Antibody mutations against a Methanobrevibacter 4Fe-4S binding protein

A methionine on a helix, within reach of both antibody chains, marks this site on the 4Fe-4S binding protein from Methanobrevibacter sp. Nothing here is measured in a lab: the structures are predicted, and each effect is judged from the computed interface.

Target: MLQILVDEDKCTGCGECYEICPKAAKIWKVDRVAHILDLRYCHVCTLCAMECPEQCIKIIRPGQEG

Starting antibody Fv: VH: QVQLVESGGGVVQPGGSLRLSCAASGFTSSDYYDHWVRQVPGKGLEWVAIIFWLSDYKYYADSVQGRFTISRDNSKKTLFLRMNSLRAEDTAVYYCAKHRRGPHGFNYWGQGTLVTVSS VL: DIQMTQSPSTLSASVGDRVTITCRASQGISNNLAWYQQKPGKAPKLLIYKASTLQSGVPSRFSGSGSGTEFTLTITSLQPEDFATYYCQQFTYLVTFGQGTKVEIK

Co-folded model of the target and the binder:
């Protein structure tokens, strides 16, 4: 199952994950930290994880949970 | 001057294991993503794995998931690829490569090390 | 899995020619595309990133264009040192390379 995990202790709420995501308005909400809304819209790219300056975003792709 | 140098390639039997190393020198910052990329002699390039330097998050190509492990030793500035359950199709030149944060291209490559998986 | 398809597979050209290589992605990748040059026995060398940004130290005769699914690499005046294999590479869905385009002197 696709998961996107945000380490809220490290997240600064900078919004880089929102800015880089092709489906930002459907997937992300950013206030003090980033929050996942609806992963059904996610195309399972890795841009948000690679753009995060704190590297606080981990993507678990389907079939790679363990 | 920045440099990446791979080592540890060689000939190994199918089902065997091998560990590759990539020594980095001359880099003044640590904000680079580390990758392994391979190339079957006479063929195209195939991405293998990435490790995030800060979080240690790792991602693998489907063809190697569960068999290969990327890791690093920051004190020695060395990247590793442990390869288990090797198959004939893993025969390739293995490069380490680096890029900065964001979707940049690989601006730094090593010279490659050859791994041959044959009976 | 995203597929990256280059055309042509092989291209013969003379010094001074304008050369164009195309790369097509099976899904939209915005401008997250890089171009590499590789000579036999050597590691690839980055030429272009973000579809059109020239890497430092790369001659200005190289240029890149495109976005979404269609991209081109252009060499405006082919030089003897440009005979090599060229690869495109997407960065949106992890990493995938195109199959390569070999540029040969005629």
């Amino acid at each position: 199952m696709l998961q996107i995990l945000v380490d809220e202790d490290k997240c600064t709420g900078c919004g880089e994950c929102y800015e880089i995501c092709p489906k930002a308005a459907k997937i992300w909400k950013v206030d003090r930290v980033a929050h996942i809304l609806d992963l059904r819209y996610c195309h399972v790219c890795t841009l948000c994880a690679m753009e995060c300056p704190e590297q606080c975003i981990k993507i678990i792709r389907p079939g790679q949970e363990g | 001057q920045v440099q990446l140098v791979e080592s540890g390639g060689g000939v190994v039997q199918p089902g065997g294991s091998l560990r590759l190393s990539c020594a980095a020198s001359g880099f003044t910052s640590s904000d680079y993503y580390d990758h392994w990329v391979r190339q079957v002699p006479g063929k195209g390039l195939e991405w293998v794995a990435i490790i995030f330097w800060l979080s240690d998050y790792k991602y693998y190509a489907d063809s190697v998931q569960g068999r290969f492990t990327i890791s690093r030793d920051n004190s020695k500035k060395t990247l590793f690829l442990r390869m288990n359950s090797l198959r004939a199709e893993d025969t390739a030149v293995y490069y380490c490569a680096k890029h900065r944060r964001g979707p940049h291209g690989f601006n730094y490559w090593g010279q490659g090390t050859l791994v041959t998986v044959s009976s | 899995d995203i597929q990256m398809t280059q055309s042509p597979s092989t291209l013969s050209a003379s010094v001074g020619d304008r050369v164009t290589i195309t790369c097509r992605a099976s899904q939209g990748i915005s401008n997250n595309l890089a171009w590499y040059q590789q000579k036999p026995g050597k590691a690839p060398k980055l030429l272009i990133y973000k579809a059109s940004t020239l890497q430092s130290g790369v001659p200005s005769r190289f240029s890149g264009s495109g976005s979404g699914t269609e991209f081109t690499l252009t060499i405006t005046s082919l030089q003897p040192e440009d005979f090599a294999t060229y690869y495109c590479q997407q960065f949106t869905y992890l990493v995938t390379f195109g199959q390569g385009t070999k540029v040969e002197i005629k």

Numbering runs sequentially along each chain. The methionine is target M50, and heavy-chain Y33, heavy-chain F52 and light-chain F91 rest against it. The heavy-chain CDR-H2 loop follows the target from E54 to I59, CDR-H3 meets target E51 and P53, and light-chain CDR-L3 lies along target C45 to L47. Each design is built on and compared with the incumbent, the best so far, which is initially the starting antibody.

The first design, heavy-chain L54S/S55D/Y57A, is a much poorer predicted binder. In the incumbent, these CDR-H2 residues cover target E54, Q55, I57 and K58, with backbone hydrogen bonds to Q55. The mutant has no reliable placement on the target. Shrinking large side chains and adding an acid near target E54 could both be costly, but their effects cannot be separated.

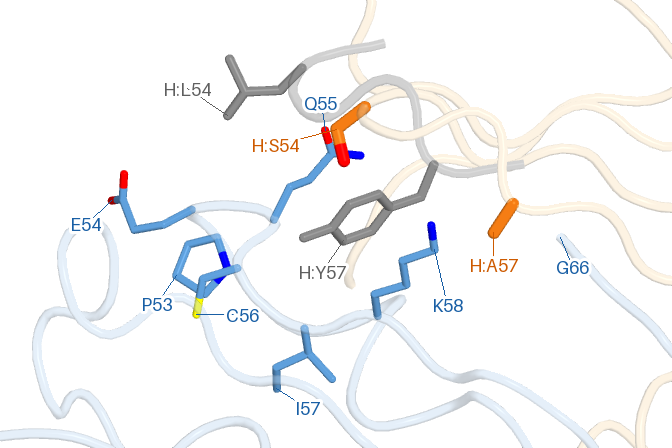
Heavy-chain L54S and Y57A beside target E54, Q55, I57 and K58, with old side chains gray, new ones orange and target residues blue. Throughout, dashed lines are the polar contacts of just the one model drawn; the text counts only contacts that most of the models share.

Heavy-chain Y57L alone is expected to hurt badly. The tyrosine lies against I57 and K58 on a target strand, and with leucine the complex cannot be modelled with confidence. A flat ring probably covers this stretch better than a shorter, branched side chain.

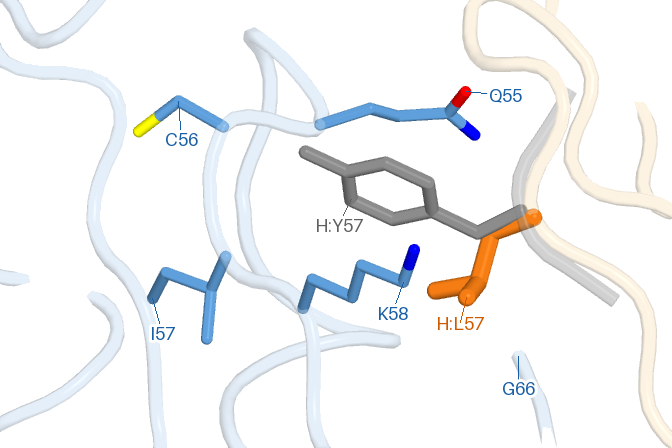
Heavy-chain Y57L near target I57 and K58.

With heavy-chain Y33I/S55Q and light-chain L94Y, predicted binding is reduced. Heavy-chain Y33 hydrogen-bonds to the target's M50 backbone and to Q55, which isoleucine's side chain cannot do. Heavy-chain S55 also holds target Q55, and light-chain L94 touches target T46. No dependable pose emerges to show which change matters.

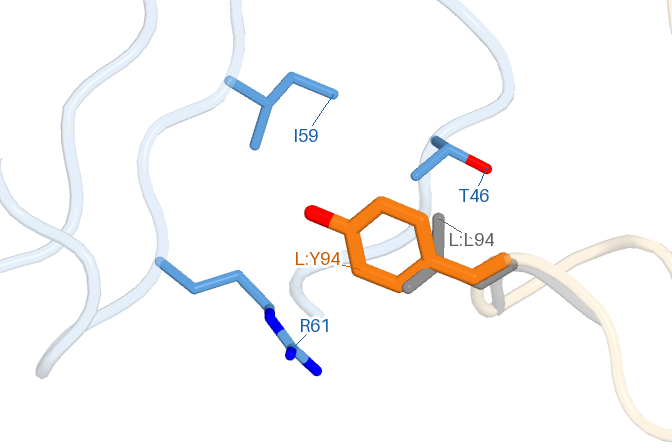
Light-chain L94Y near target T46, I59 and R61.

Heavy-chain Y59V/H99Y with light-chain L94N sharply reduces predicted binding. Heavy-chain Y59 rests on target I59 and hydrogen-bonds to its backbone, and valine lacks both the reach and the hydroxyl. Heavy-chain H99 only grazes target M50, while light-chain L94 offers target T46 a nonpolar contact. The tyrosine's loss is a plausible cause, though the mutant's placement is too uncertain to tell.

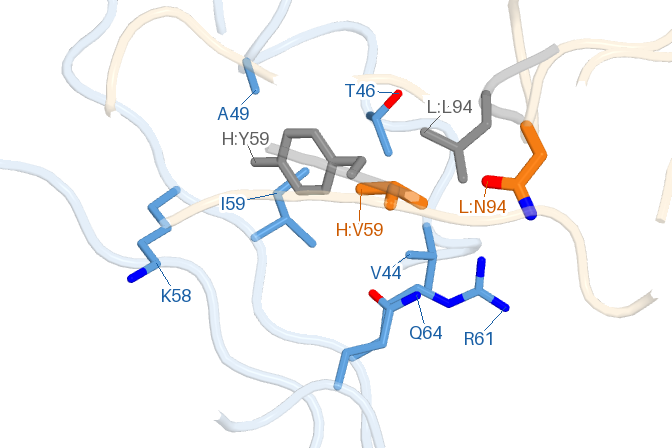
Heavy-chain Y59V and light-chain L94N near target T46, I59 and R61.

Heavy-chain G102R is expected to help. This CDR-H3 glycine hardly reaches target M50 and E51, whereas arginine forms salt bridges with target E16 and E51. Its long side chain and broad, positively charged tip appear well suited to joining these helical glutamates. This design becomes the incumbent.

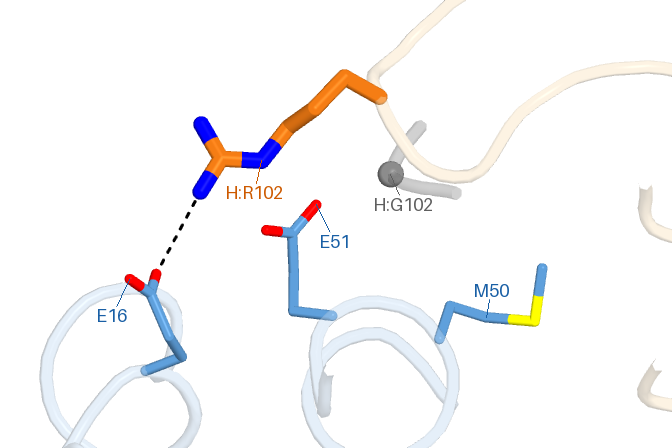
Heavy-chain G102R beside target E16, M50 and E51.

On this background, heavy-chain Y57L gives a poorer predicted binder. Leucine keeps contact with target K58 but lets go of target I57, consistent with reduced coverage of the strand. Elsewhere, heavy-chain I50 leaves target M50, and light-chain L94 loses its backbone hydrogen bond to target T46.

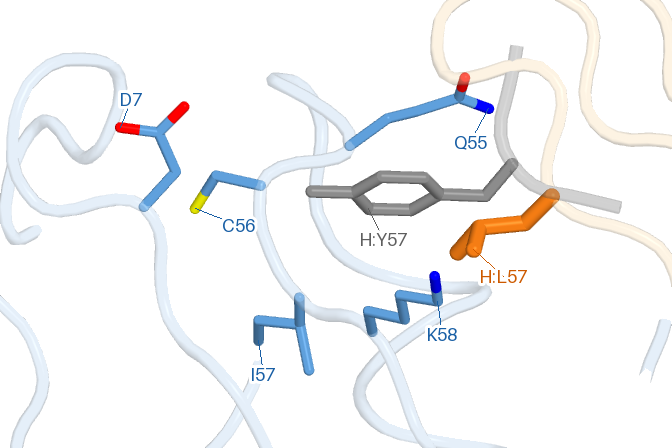
Heavy-chain Y57L against target I57 and K58.

Predicted binding is reduced by heavy-chain Y33F, in CDR-H1. The ring still sits on target M50, but removing the hydroxyl removes the hydrogen bonds to the target's M50 backbone and Q55. Heavy-chain I50 also loses touch with the methionine. In this setting, the hydroxyl seems to contribute something the ring cannot replace.

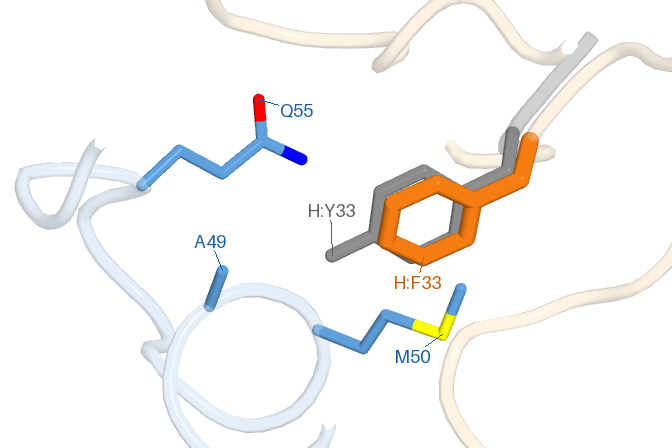
Heavy-chain Y33F beside target A49, M50 and Q55.

Heavy-chain Y57L/R101F with light-chain L94Y is expected to hurt greatly. Heavy-chain R101 lies along target E51 and P53 and holds E51 through a salt bridge and a backbone hydrogen bond, neither of which a phenyl ring can supply. The incumbent's contacts with target I57, K58 and T46 are also at stake. The mutant has no trustworthy pose, and because Y57L is already unfavorable alone, the other mutations are hard to judge.

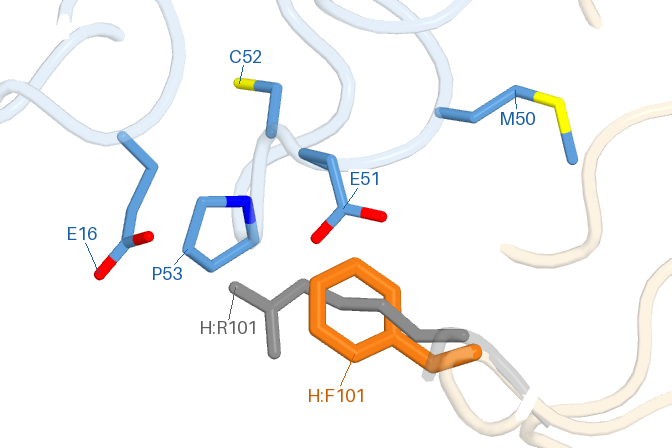
Heavy-chain R101F near target E51, C52 and P53.

A far poorer predicted binder comes from heavy-chain F52S/H99M/R101M. Serine removes the CDR-H2 ring that covers target A49, M50 and Q55. The methionines replace a histidine with little contact and the arginine paired with target E51. Lost central packing may be responsible, but no convincing complex is available to check this.

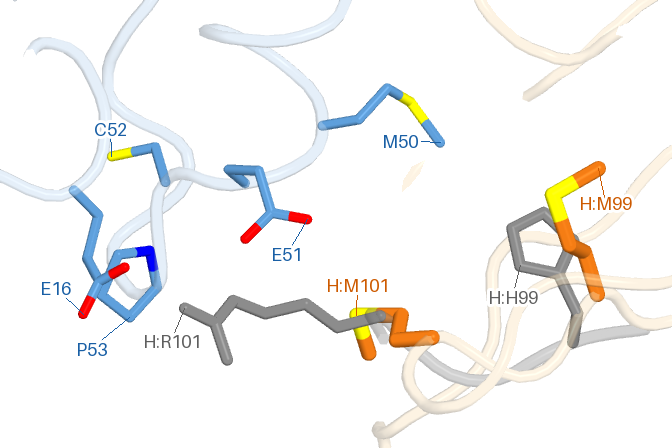
Heavy-chain R101M and H99M, laid onto the incumbent's pose, near target M50, E51 and P53.

Heavy-chain Y57F/R102L with light-chain T92S reduces predicted binding. The phenylalanine preserves contact with target I57 and K58. Leucine, however, gives up the salt bridges to target E16 and E51, and heavy-chain R101 no longer lies against target E51 and P53. The light-chain serine keeps a backbone hydrogen bond to target T46 but loses threonine's packing on target C45 and L47. The visible losses thus fall in CDR-H3 and CDR-L3.

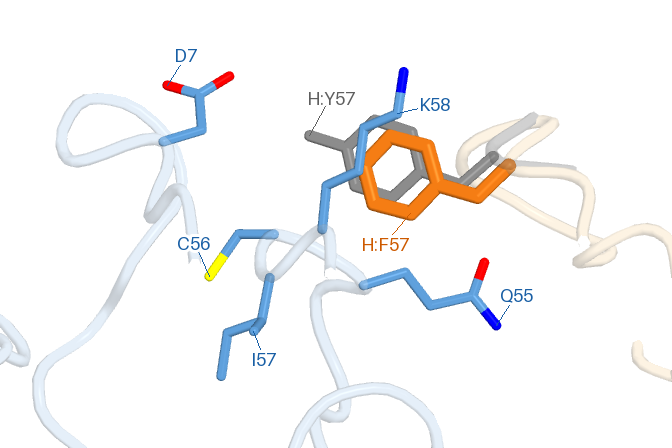
Heavy-chain Y57F against target I57 and K58.

The combination of heavy-chain R101E/R102K and light-chain Y93F is expected to hurt. Glutamate brings a negative charge to an acidic patch, and the lysine, although positive, scarcely reaches target E51. The salt bridges of both arginines disappear, a likely source of the decline. Light-chain F93 keeps target H43 and C45 but loses V44, and light-chain T92 drops its backbone pairing with target T46.

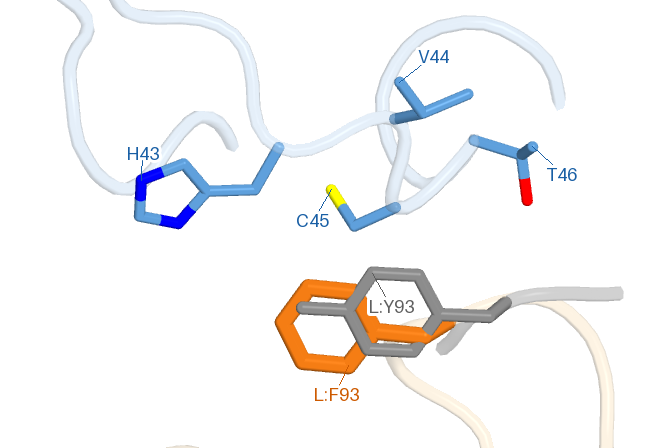
Light-chain Y93F beside target H43, V44 and C45.

Heavy-chain R101Q leaves predicted binding essentially unchanged. The salt bridge to target E51 and the packing on E51 and P53 go, but glutamine hydrogen-bonds to the target backbone at M50 and E51. Heavy-chain Q65 also settles against target Q64. A positive charge therefore seems dispensable at heavy-chain 101 when other contacts replace it. The incumbent stays.

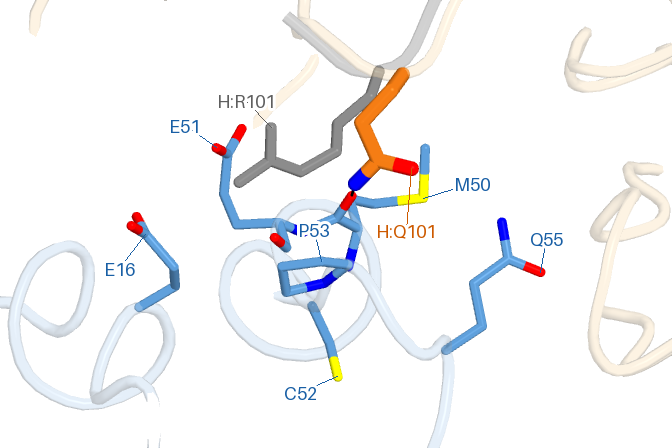
Heavy-chain R101Q beside target M50, E51 and P53.

With heavy-chain S55G/R102G and light-chain L94R, predicted binding falls steeply. The glycines remove a side chain touching target Q55 and the arginine bridging target E16 and E51. The light-chain arginine replaces a leucine on target T46 and may bring like charges together near target R61. The complex is poorly defined, though undoing G102R probably explains part of the loss.

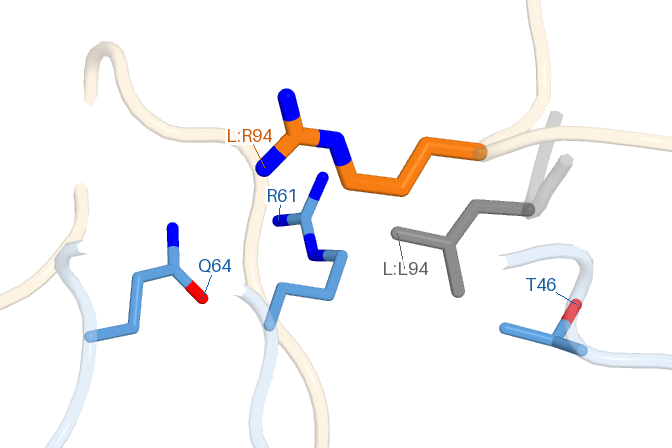
Light-chain L94R, laid onto the incumbent's pose, near target T46, R61 and Q64.

Heavy-chain Y33F/F52M with light-chain T92E makes a poorer predicted binder. Y33F again removes the hydroxyl's hydrogen bonds. Heavy-chain M52 retains target M50 and Q55 but misses A49, and heavy-chain S55 stops packing against Q55. The light-chain glutamate preserves threonine's contacts with target C45, T46 and L47, so the contacts point toward the heavy-chain mutations.

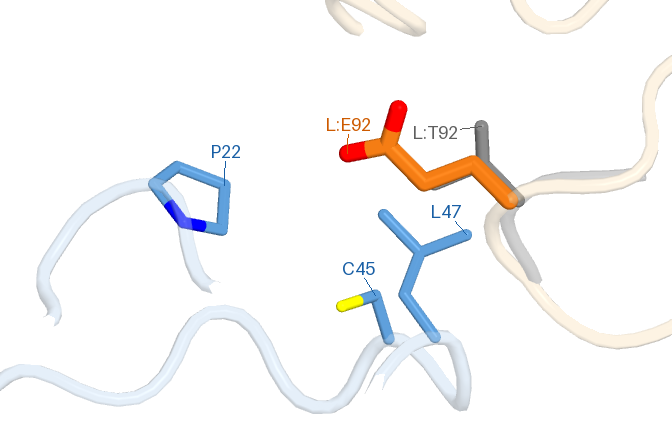
Light-chain T92E near target P22, C45 and L47.

Predicted binding is improved by heavy-chain Y33F/R101F with light-chain Y93I. Heavy-chain F101 trades arginine's polar bonds for a ring spread over target E51, C52 and P53, while heavy-chain F33 rests on target M50 and Q55. Light-chain I93 leaves the target's H43 to C45 stretch to pack against T46, M50 and I59, and its backbone bonds to T46.

Nearby, light-chain T92 and L94 each lose a backbone bond to target T46, L94 meets target R61, and heavy-chain F52 leaves target M50. Since Y33F is unfavorable alone, this rearranged nonpolar packing may compensate for it, but no single mutation can take the credit. The whole set is carried forward.

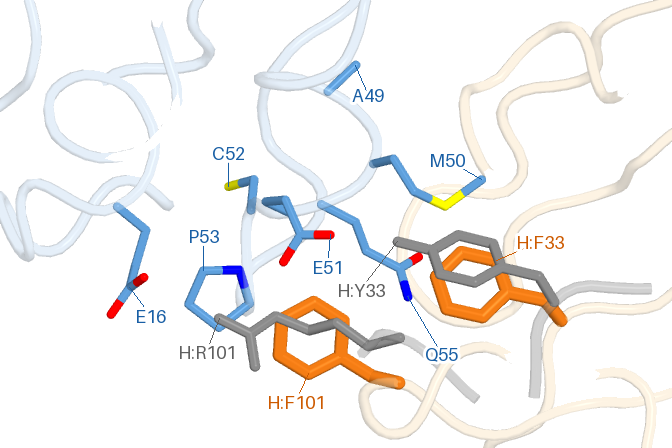
Heavy-chain R101F and Y33F around target M50, E51, C52, P53 and Q55.

Heavy-chain Y57L/P103I with light-chain L94Y yields a better predicted binder. Light-chain Y94 spans target T46 and R61, where leucine reaches only R61, and light-chain F91 gains contact with target M50. Heavy-chain L57 again keeps only target K58, and heavy-chain 103 has no lasting target contact with either side chain. Heavy-chain F33 loses target Q55, and light-chain T92 loses target L47.

The larger light-chain ring may help, or removing proline may relax CDR-H3. Both Y57L and L94Y appear in earlier losing designs, so context evidently matters, and the contacts explain the gain only partly. This design becomes the incumbent.

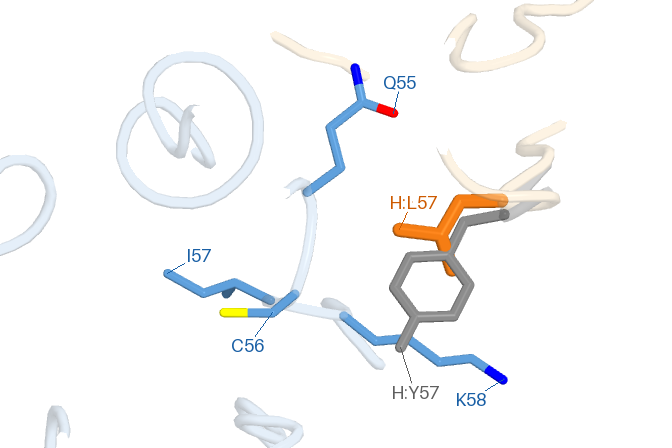
Heavy-chain Y57L near target I57 and K58.

Light-chain N32S, in CDR-L1, makes no appreciable difference to predicted binding. Asparagine rests against target L47, and the shorter serine only brushes it. That contact apparently contributes little, and the incumbent is kept.

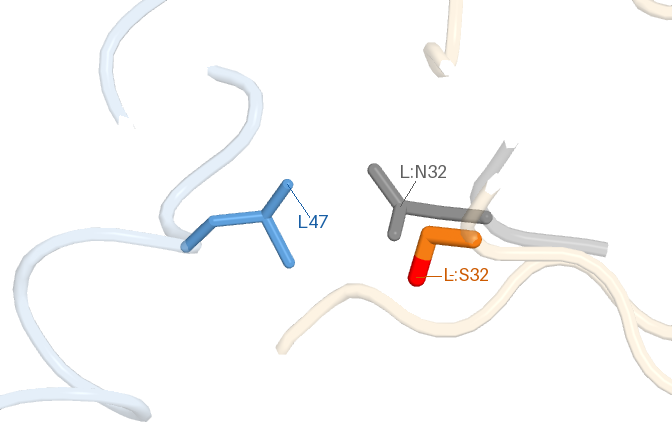
Light-chain N32S beside target L47.

Heavy-chain F101A is expected to hurt. The ring covers target E51, C52 and P53, whereas alanine makes only glancing contact with target M50 and E51. Together with the glutamine result, this suggests that the position needs enough reach to pack or to hydrogen-bond. Phenylalanine stays.

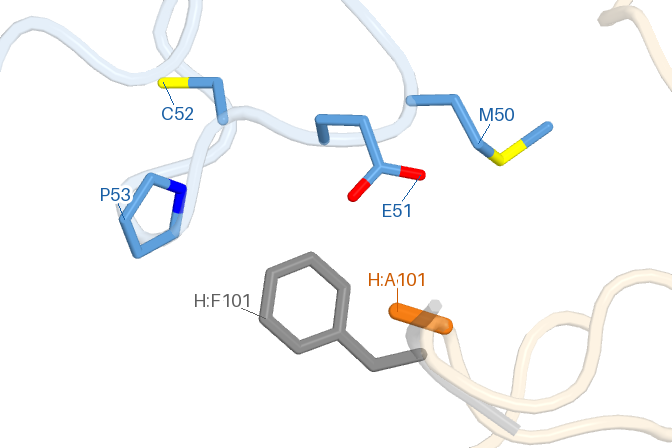
Heavy-chain F101A near target M50, E51, C52 and P53.

The best design overall carries heavy-chain Y33F/Y57L/R101F/G102R/P103I and light-chain Y93I/L94Y. It is a far better predicted binder than the starting antibody, although its modelled interface is only moderately confident.

Final design: VH: QVQLVESGGGVVQPGGSLRLSCAASGFTSSDYFDHWVRQVPGKGLEWVAIIFWLSDLKYYADSVQGRFTISRDNSKKTLFLRMNSLRAEDTAVYYCAKHRFRIHGFNYWGQGTLVTVSS VL: DIQMTQSPSTLSASVGDRVTITCRASQGISNNLAWYQQKPGKAPKLLIYKASTLQSGVPSRFSGSGSGTEFTLTITSLQPEDFATYYCQQFTIYVTFGQGTKVEIK

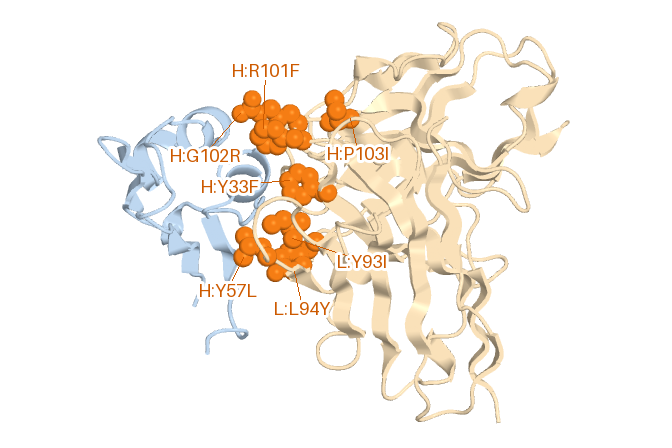
The final complex, with the target pale blue, the binder pale orange and side chains that differ from the start as orange spheres.

The predictions favor arginine at heavy-chain 102, paired with target E16 and E51, and this is the only gain isolated by a single mutation. Beside it, heavy-chain 101 suits a ring over target E51 to P53, or in the earlier background an arginine or glutamine that bonds to the target backbone. Target M50 is best surrounded by nonpolar side chains, here heavy-chain F33 and light-chain F91 and I93, with light-chain Y94 covering target T46 and R61. The favored designs also retain heavy-chain F52, L54 and S55 around target Q55, and heavy-chain Y59 on target I59, though these are only ever mutated in groups.

The predictions argue against alanine at heavy-chain 101 and, less directly, against an acid there, replacing heavy-chain R102, or stripping bulk from CDR-H2. They favor keeping tyrosine at heavy-chain 33 and 57 when nothing else changes, since phenylalanine and leucine, respectively, come out ahead there only alongside mutations in CDR-H3 and CDR-L3.